User: The target is an ArsC family protein from the Terrabacteria group: MRILIGLKRCSTCKNVEKILKDKNLVYEYREIDKHRPTKDELSAWAKNYGVPLSKLFNTSGVIYREQHLAERRKSMSEDEQIELLAGNGMLVKRPILLSDEPGEPSILVGRDISKKIDAANAVSTAKN

The starting binder is a nanobody: EVQLVESGGGLVQAGGSLRLSCVASGITGSIYVAAWYRQPPGNERDWVATISLSGTKYADSVKGRFTVSRDNAKNTLYLQMNSLEPEDTATYYCWDLPRNIWGQGTLVTVSS

Folding the sequences together gives this model.
Amino acid sequence: MRILIGLKRCSTCKNVEKILKDKNLVYEYREIDKHRPTKDELSAWAKNYGVPLSKLFNTSGVIYREQHLAERRKSMSEDEQIELLAGNGMLVKRPILLSDEPGEPSILVGRDISKKIDAANAVSTAKN
Amino acid sequence: EVQLVESGGGLVQAGGSLRLSCVASGITGSIYVAAWYRQPPGNERDWVATISLSGTKYADSVKGRFTVSRDNAKNTLYLQMNSLEPEDTATYYCWDLPRNIWGQGTLVTVSS
């Protein structure tokens, strides 16, 4: 099972979808603005999957810059940062690819997805 | 603390039915993608069914006999198992992919 979390209008997200489709890799699409990541999901990505919190923020986004989050995050606990991400799905880095496929990374974020799909899919089998 | 707890397992005769439940506690929001797996005695875990935003998928061995569903208001997944066979004997687990959590399992025994 693969879950691609993203925005349909986002160019990076569109590029990842094209790569997955060109390789005939099956995935579920989750629209980050309609089904935004929850606090406990974001906590799992940071703690259970081991994604650095800095990588979960859309740091190139307007909201991140206008709210001065690069500076503010220095004084915030991990739980406070997760609450902030959970309160606004547009603040969350996109796309995110979750996978339980053998030989694939369990989670990939942003531009790492296109880089690592080629190596990972060599062991994927279409038995599901 | 986030937990999944399966229930509804037991002893049933071949041809019978059972409904398994998986209750999620301590979550915020809904279960978006979850699956049922089973582990037959002395064997590895096998995929049974998945429920996601786009629909449901089933292993070939259970198609037409098993139905997965969810009740988001109760944060509960269901597995309706009909026309049970002795080969369906296993411990059944629910799993949430985005949260990477498993339940402790519920035992189903199908007698001939």

Where do they meet?

Expert: The site spans the target's helical residues D40, E41, A44, W45, N48 and Y49, strand residues I3, E28, R30, L98 and S99, and loop residues M1, H35, T38, D100 and E101. Numbering is sequential along each chain, with no antibody scheme. Nothing here is assayed; every structure and outcome is a model's prediction.

User: T28 in CDR1 hydrogen-bonds to target T38 and D40. T28I would impair recognition of the target. True?

Expert: Not true; predicted recognition stays steady. Isoleucine loses the bonds to target D40 but rests against T38, K39 and D40, perhaps an even trade. The starting design remains the current lead.

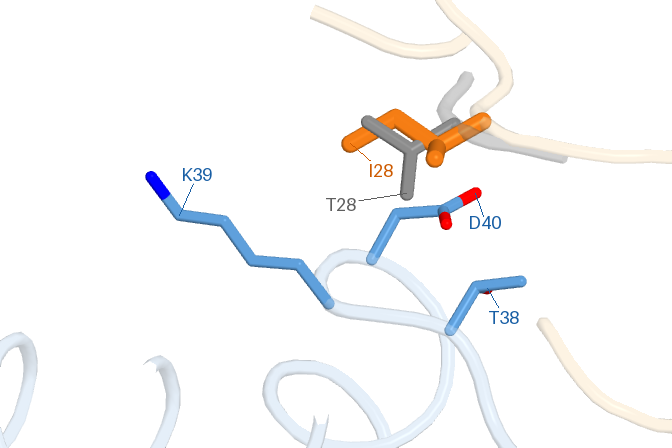
T28I beside target T38, K39 and D40, with the old side chain gray, the new orange and target residues blue. In every panel, a dashed line is a polar contact in that particular model; only those that persist from model to model count as bonds in the text.

User: L53 in CDR2 touches target H35. Does L53F strengthen or weaken the complex?

Expert: Neither, as modelled. The ring also reaches target R30, apparently to little benefit, so leucine stays.

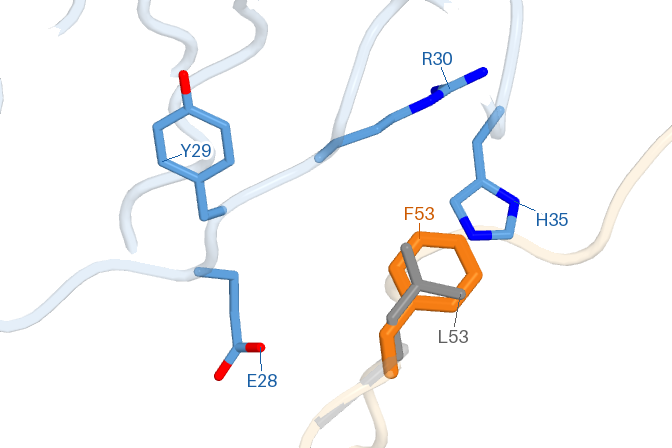
L53F near target R30 and H35.

User: S54 in CDR2 hydrogen-bonds to target E28, and R99 in CDR3 forms a salt bridge with target D40. With S54D and R99W, would the complex be more or less stable?

Expert: Far less stable, by prediction, and both are dropped. The pose is too uncertain to assign contacts. Charge repulsion at target E28 or tryptophan's bulk could be responsible.

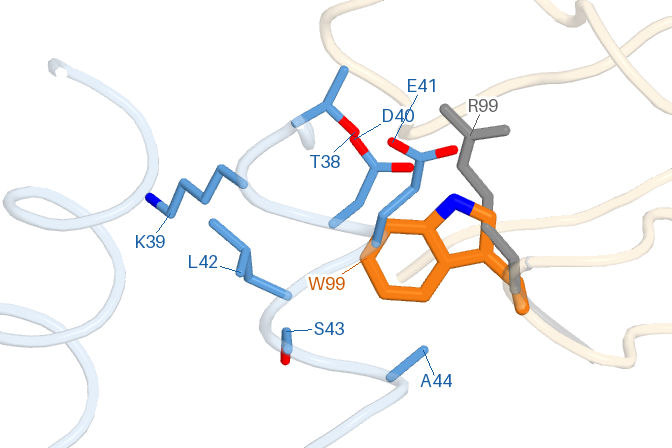
R99W laid onto the current lead's pose, near target D40, E41 and A44.

User: Y32 in CDR1 lies against target R30 and H35, and binder L53 against that same histidine. How would binding shift with Y32F and L53F?

Expert: It is not expected to shift, and neither is kept. Both rings contact target R30 and H35, suggesting the tyrosine hydroxyl adds little here.

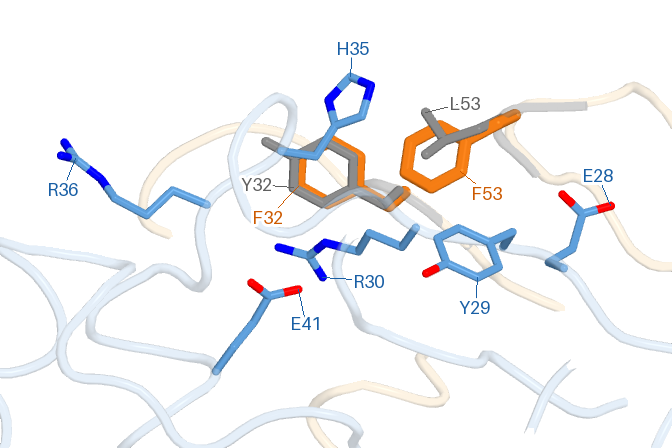
Y32F and L53F around target R30 and H35.

User: S30 in CDR1 has no lasting target contact. Give a verdict on S30P: tighter, looser or the same binding?

Expert: Tighter, as predicted, making this design the current lead. Proline only grazes target T38, which gains a hydrogen bond from binder R99. Proline restricts the backbone and may hold CDR1 in a useful shape.

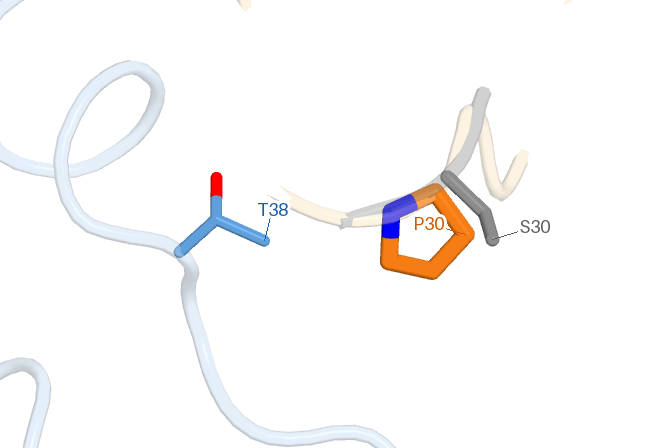
S30P beside target T38.

User: P98 in CDR3 contacts target I3, E41 and L98, with a backbone hydrogen bond to W45. P98V would impair recognition. True?

Expert: Not true; predicted recognition improves, and P98V joins the current lead. Valine keeps the bond and trades contact with target I3 for packing against W45, whose hydrophobic ring may suit it. Elsewhere, binder R99 reaches target A44 and binder N100 bonds to target N48, while binder L53 leaves target R30 and H35.

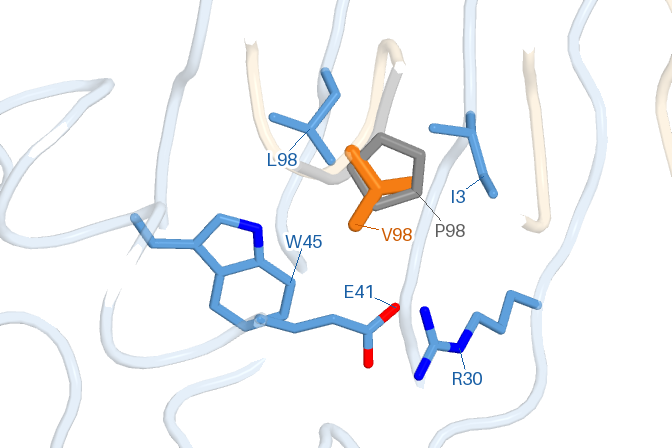
P98V among target I3, E41, W45 and L98.

User: Binder Y32 contacts target R30 and H35, while G55 in CDR2 has no steady partner. Do Y32D and G55A strengthen or weaken the complex?

Expert: They strengthen the modelled complex, and both enter the current lead. Aspartate forms a salt bridge with target R30, though close to negatively charged E41. Alanine brushes target M1 and E28, and binder S52 and K57 now pack against that methionine. Either mutation could account for the gain.

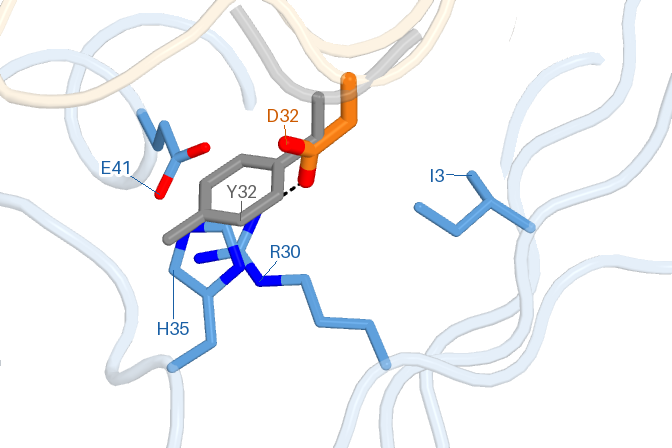
Y32D near target R30, H35 and E41.

User: I27 in CDR1 skims target D40. With I27T, would the complex be more or less stable?

Expert: About equally stable, by prediction, so isoleucine stays. Binder D32 gains a hydrogen bond to target H35, but threonine remains just as peripheral, which may explain the tolerance.

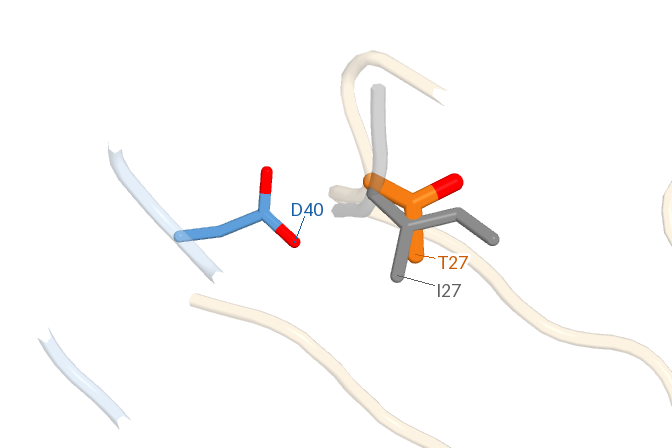
I27T beside target D40.

User: Binder D32 pairs with target R30. L97 in CDR3 lies along target L98, S99 and D100, with a backbone bond to Y49. How would binding shift with D32V and L97R?

Expert: It is predicted to weaken sharply, so both are dropped. Arginine adds hydrogen bonds to target Y49, S99 and S106, but valine loses the salt bridge, and binder V33 and S52 leave target M1. Those losses, or the cost of burying arginine's charge, may outweigh the new bonds.

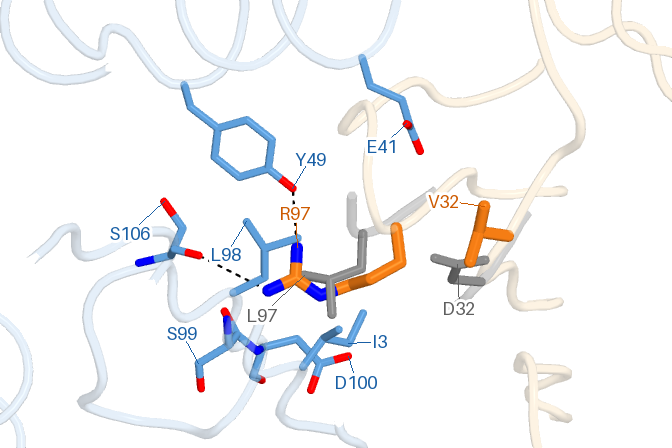
L97R and D32V with target E41, Y49, S99, D100 and S106.

User: I101 in CDR3 only brushes target N48. Your verdict on I101P: tighter, looser or the same?

Expert: Looser in the model, so isoleucine stays. Proline makes the same light contact, leaving the loss unexplained; it may strain the CDR3 backbone.

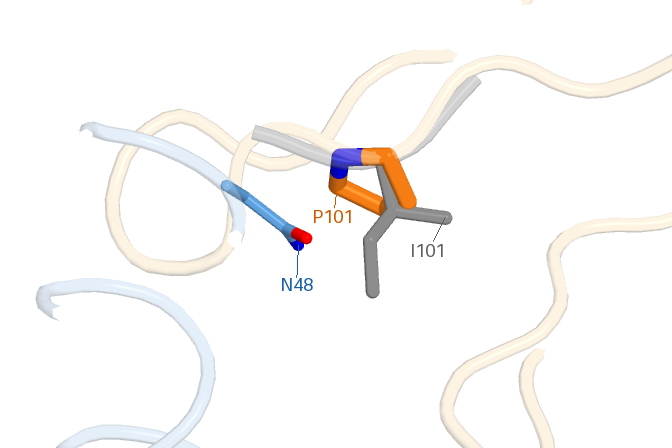
I101P beside target N48.

User: W95 in CDR3 rests on target D100. W95F would impair recognition. True?

Expert: Not true; computed recognition stays steady, as does the current lead. The smaller ring merely grazes target Y49 and D100, but a hydrogen bond from binder framework Y37 to target D100 may compensate.

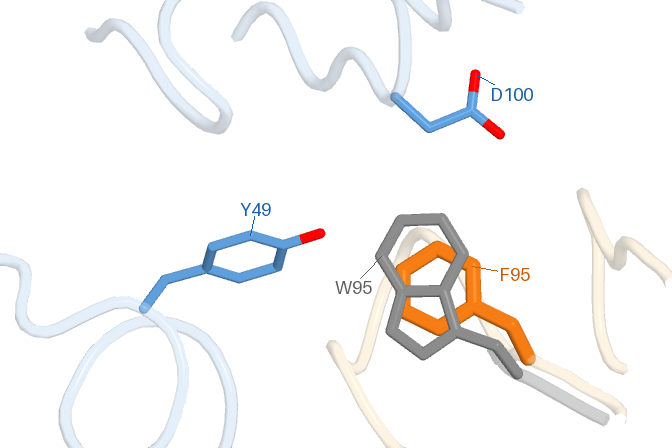
W95F near target Y49 and D100.

User: Binder D32 pairs with target R30, and binder S54 bonds to target E28. Do D32P and S54T strengthen or weaken the complex?

Expert: They greatly weaken the predicted complex, and neither is kept. Threonine preserves the bonds to target E28, while proline scarcely reaches target I3, R30 and E41. Losing the salt bridge without replacement packing is a plausible cause, though the pair does not isolate it.

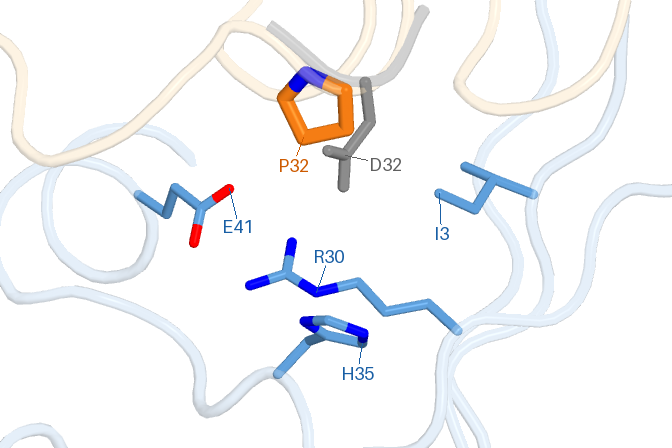
D32P near target I3, R30 and E41.

User: Binder L97 lines target L98, S99 and D100. N100 in CDR3 touches target Y49 and bonds to the backbone of target N48. With L97K and N100S, would the complex be more or less stable?

Expert: Much less stable, as computed, so both are dropped. Lysine gains a salt bridge with target D100, but serine loses the bond to target N48. That loss may matter, or, as with L97R, a charge may be costly where leucine sits.

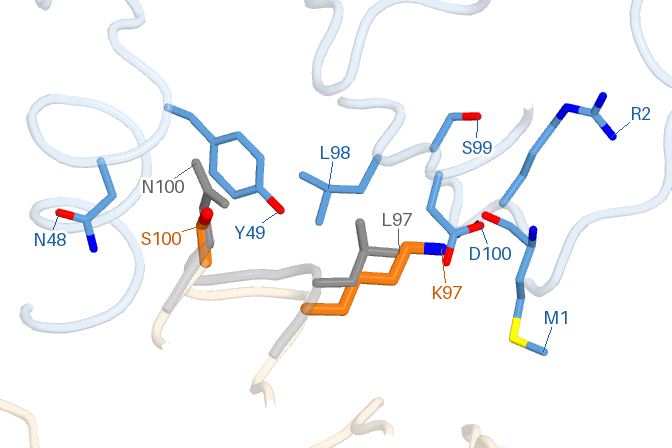
L97K and N100S with target M1, N48, Y49 and D100.

User: Binder R99 now forms salt bridges with target D40 and E41 and touches A44, while binder N100 bonds to target N48. How would binding shift with R99S and N100W?

Expert: It is expected to weaken greatly, so the current lead stands. Serine keeps only a backbone bond to target N48. Tryptophan contacts target Y49 and S106 but loses asparagine's hydrogen bond. Together they probably loosen the hold on the target's helical surface.

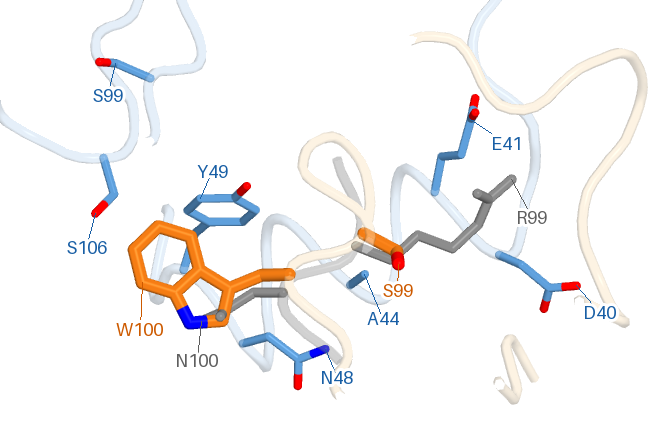
R99S and N100W with target D40, E41, N48 and Y49.

User: Binder L53 now only skims target E28. A verdict on L53V: tighter, looser or the same?

Expert: The same, by prediction, so leucine stays. Valine gains a backbone hydrogen bond to target E28, seemingly not enough alone.

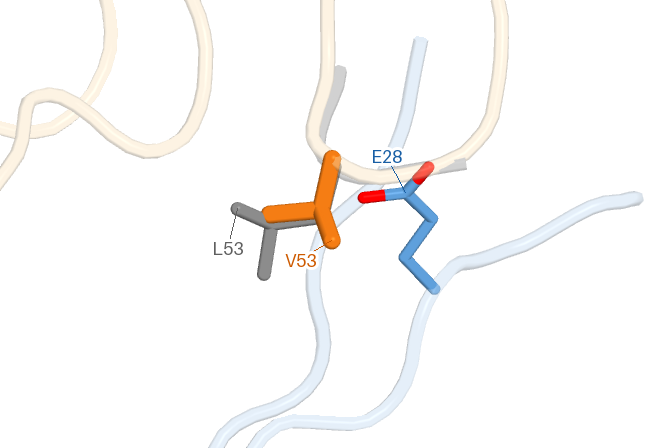
L53V beside target E28.

User: Binder D32 pairs with target R30, and binder L53 grazes target E28. D32Y with L53M would impair recognition. True?

Expert: Not true; predicted recognition improves, and this design becomes the current lead. Tyrosine packs against target I3 and R30, giving up the salt bridge but removing a like charge near E41. Methionine adds packing and a backbone bond to target E28, though binder S54 loses its own backbone bond there. Better packing may explain the gain, but neither mutation can be credited alone.

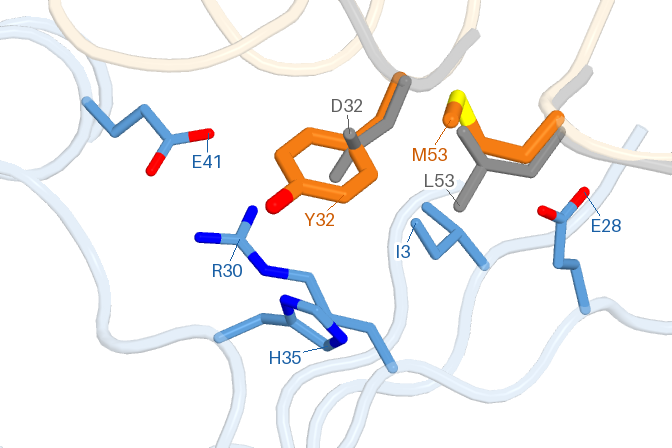
D32Y and L53M with target I3, E28, R30 and E41.

User: Binder S54 bonds to target E28, and binder R99 pairs with target D40 and E41. Do S54K and R99L strengthen or weaken the complex?

Expert: Neither, as modelled, so the current lead stands. Lysine lies against target E28 and makes a backbone bond. Leucine loses the salt bridges but covers target D40, E41 and A44. Packing may therefore suffice there, unless lysine is offsetting a loss.

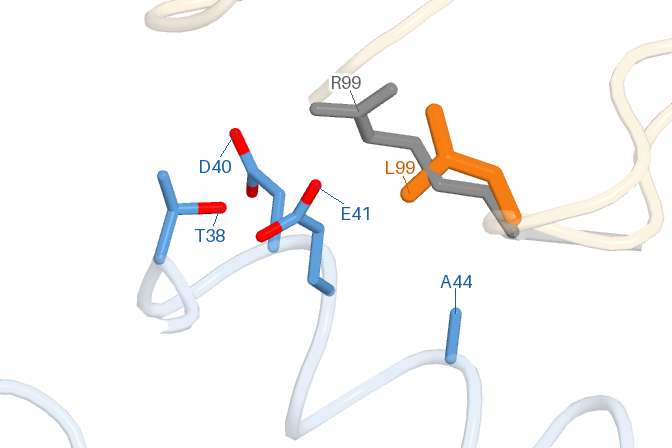
R99L near target D40, E41 and A44.

User: Which design is best overall?

Expert: The one carrying S30P, L53M, G55A and P98V, with Y32 restored. Its predicted binding is far better than the start's, and its interface is confidently modelled: EVQLVESGGGLVQAGGSLRLSCVASGITGPIYVAAWYRQPPGNERDWVATISMSATKYADSVKGRFTVSRDNAKNTLYLQMNSLEPEDTATYYCWDLVRNIWGQGTLVTVSS

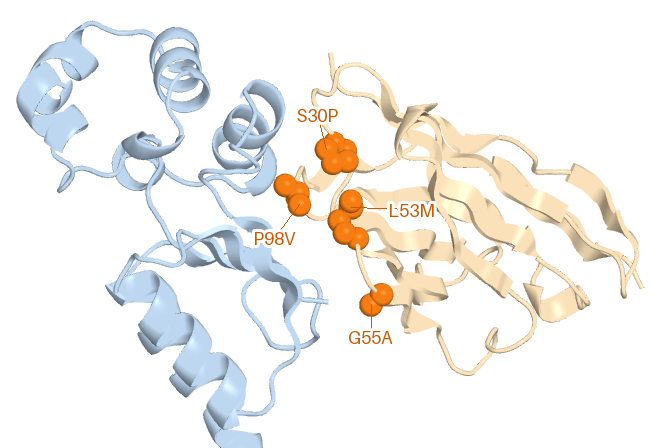
The final complex, target pale blue and binder pale orange, with side chains that differ from the start as orange spheres.

User: What does this target want from a binder?

Expert: The predictions favor a CDR3 with hydrophobic L97 along target L98, S99 and D100, and V98 against target W45. Binder position 99 suits arginine, or perhaps leucine, covering target E41 and A44, while binder N100 supplies a hydrogen bond to target N48.

In CDR1 they favor proline at 30 and a residue at 32 that engages target R30 through an aromatic ring or a negative charge. In CDR2, the favored combination has S52 and S54 bonding to target E28, with binder M53 and A55 alongside.

They disfavor proline at binder position 101. On the evidence of paired mutations only, they also warn against positive charge at 97, valine or proline at 32, aspartate at 54, and serine or tryptophan at 99 or 100.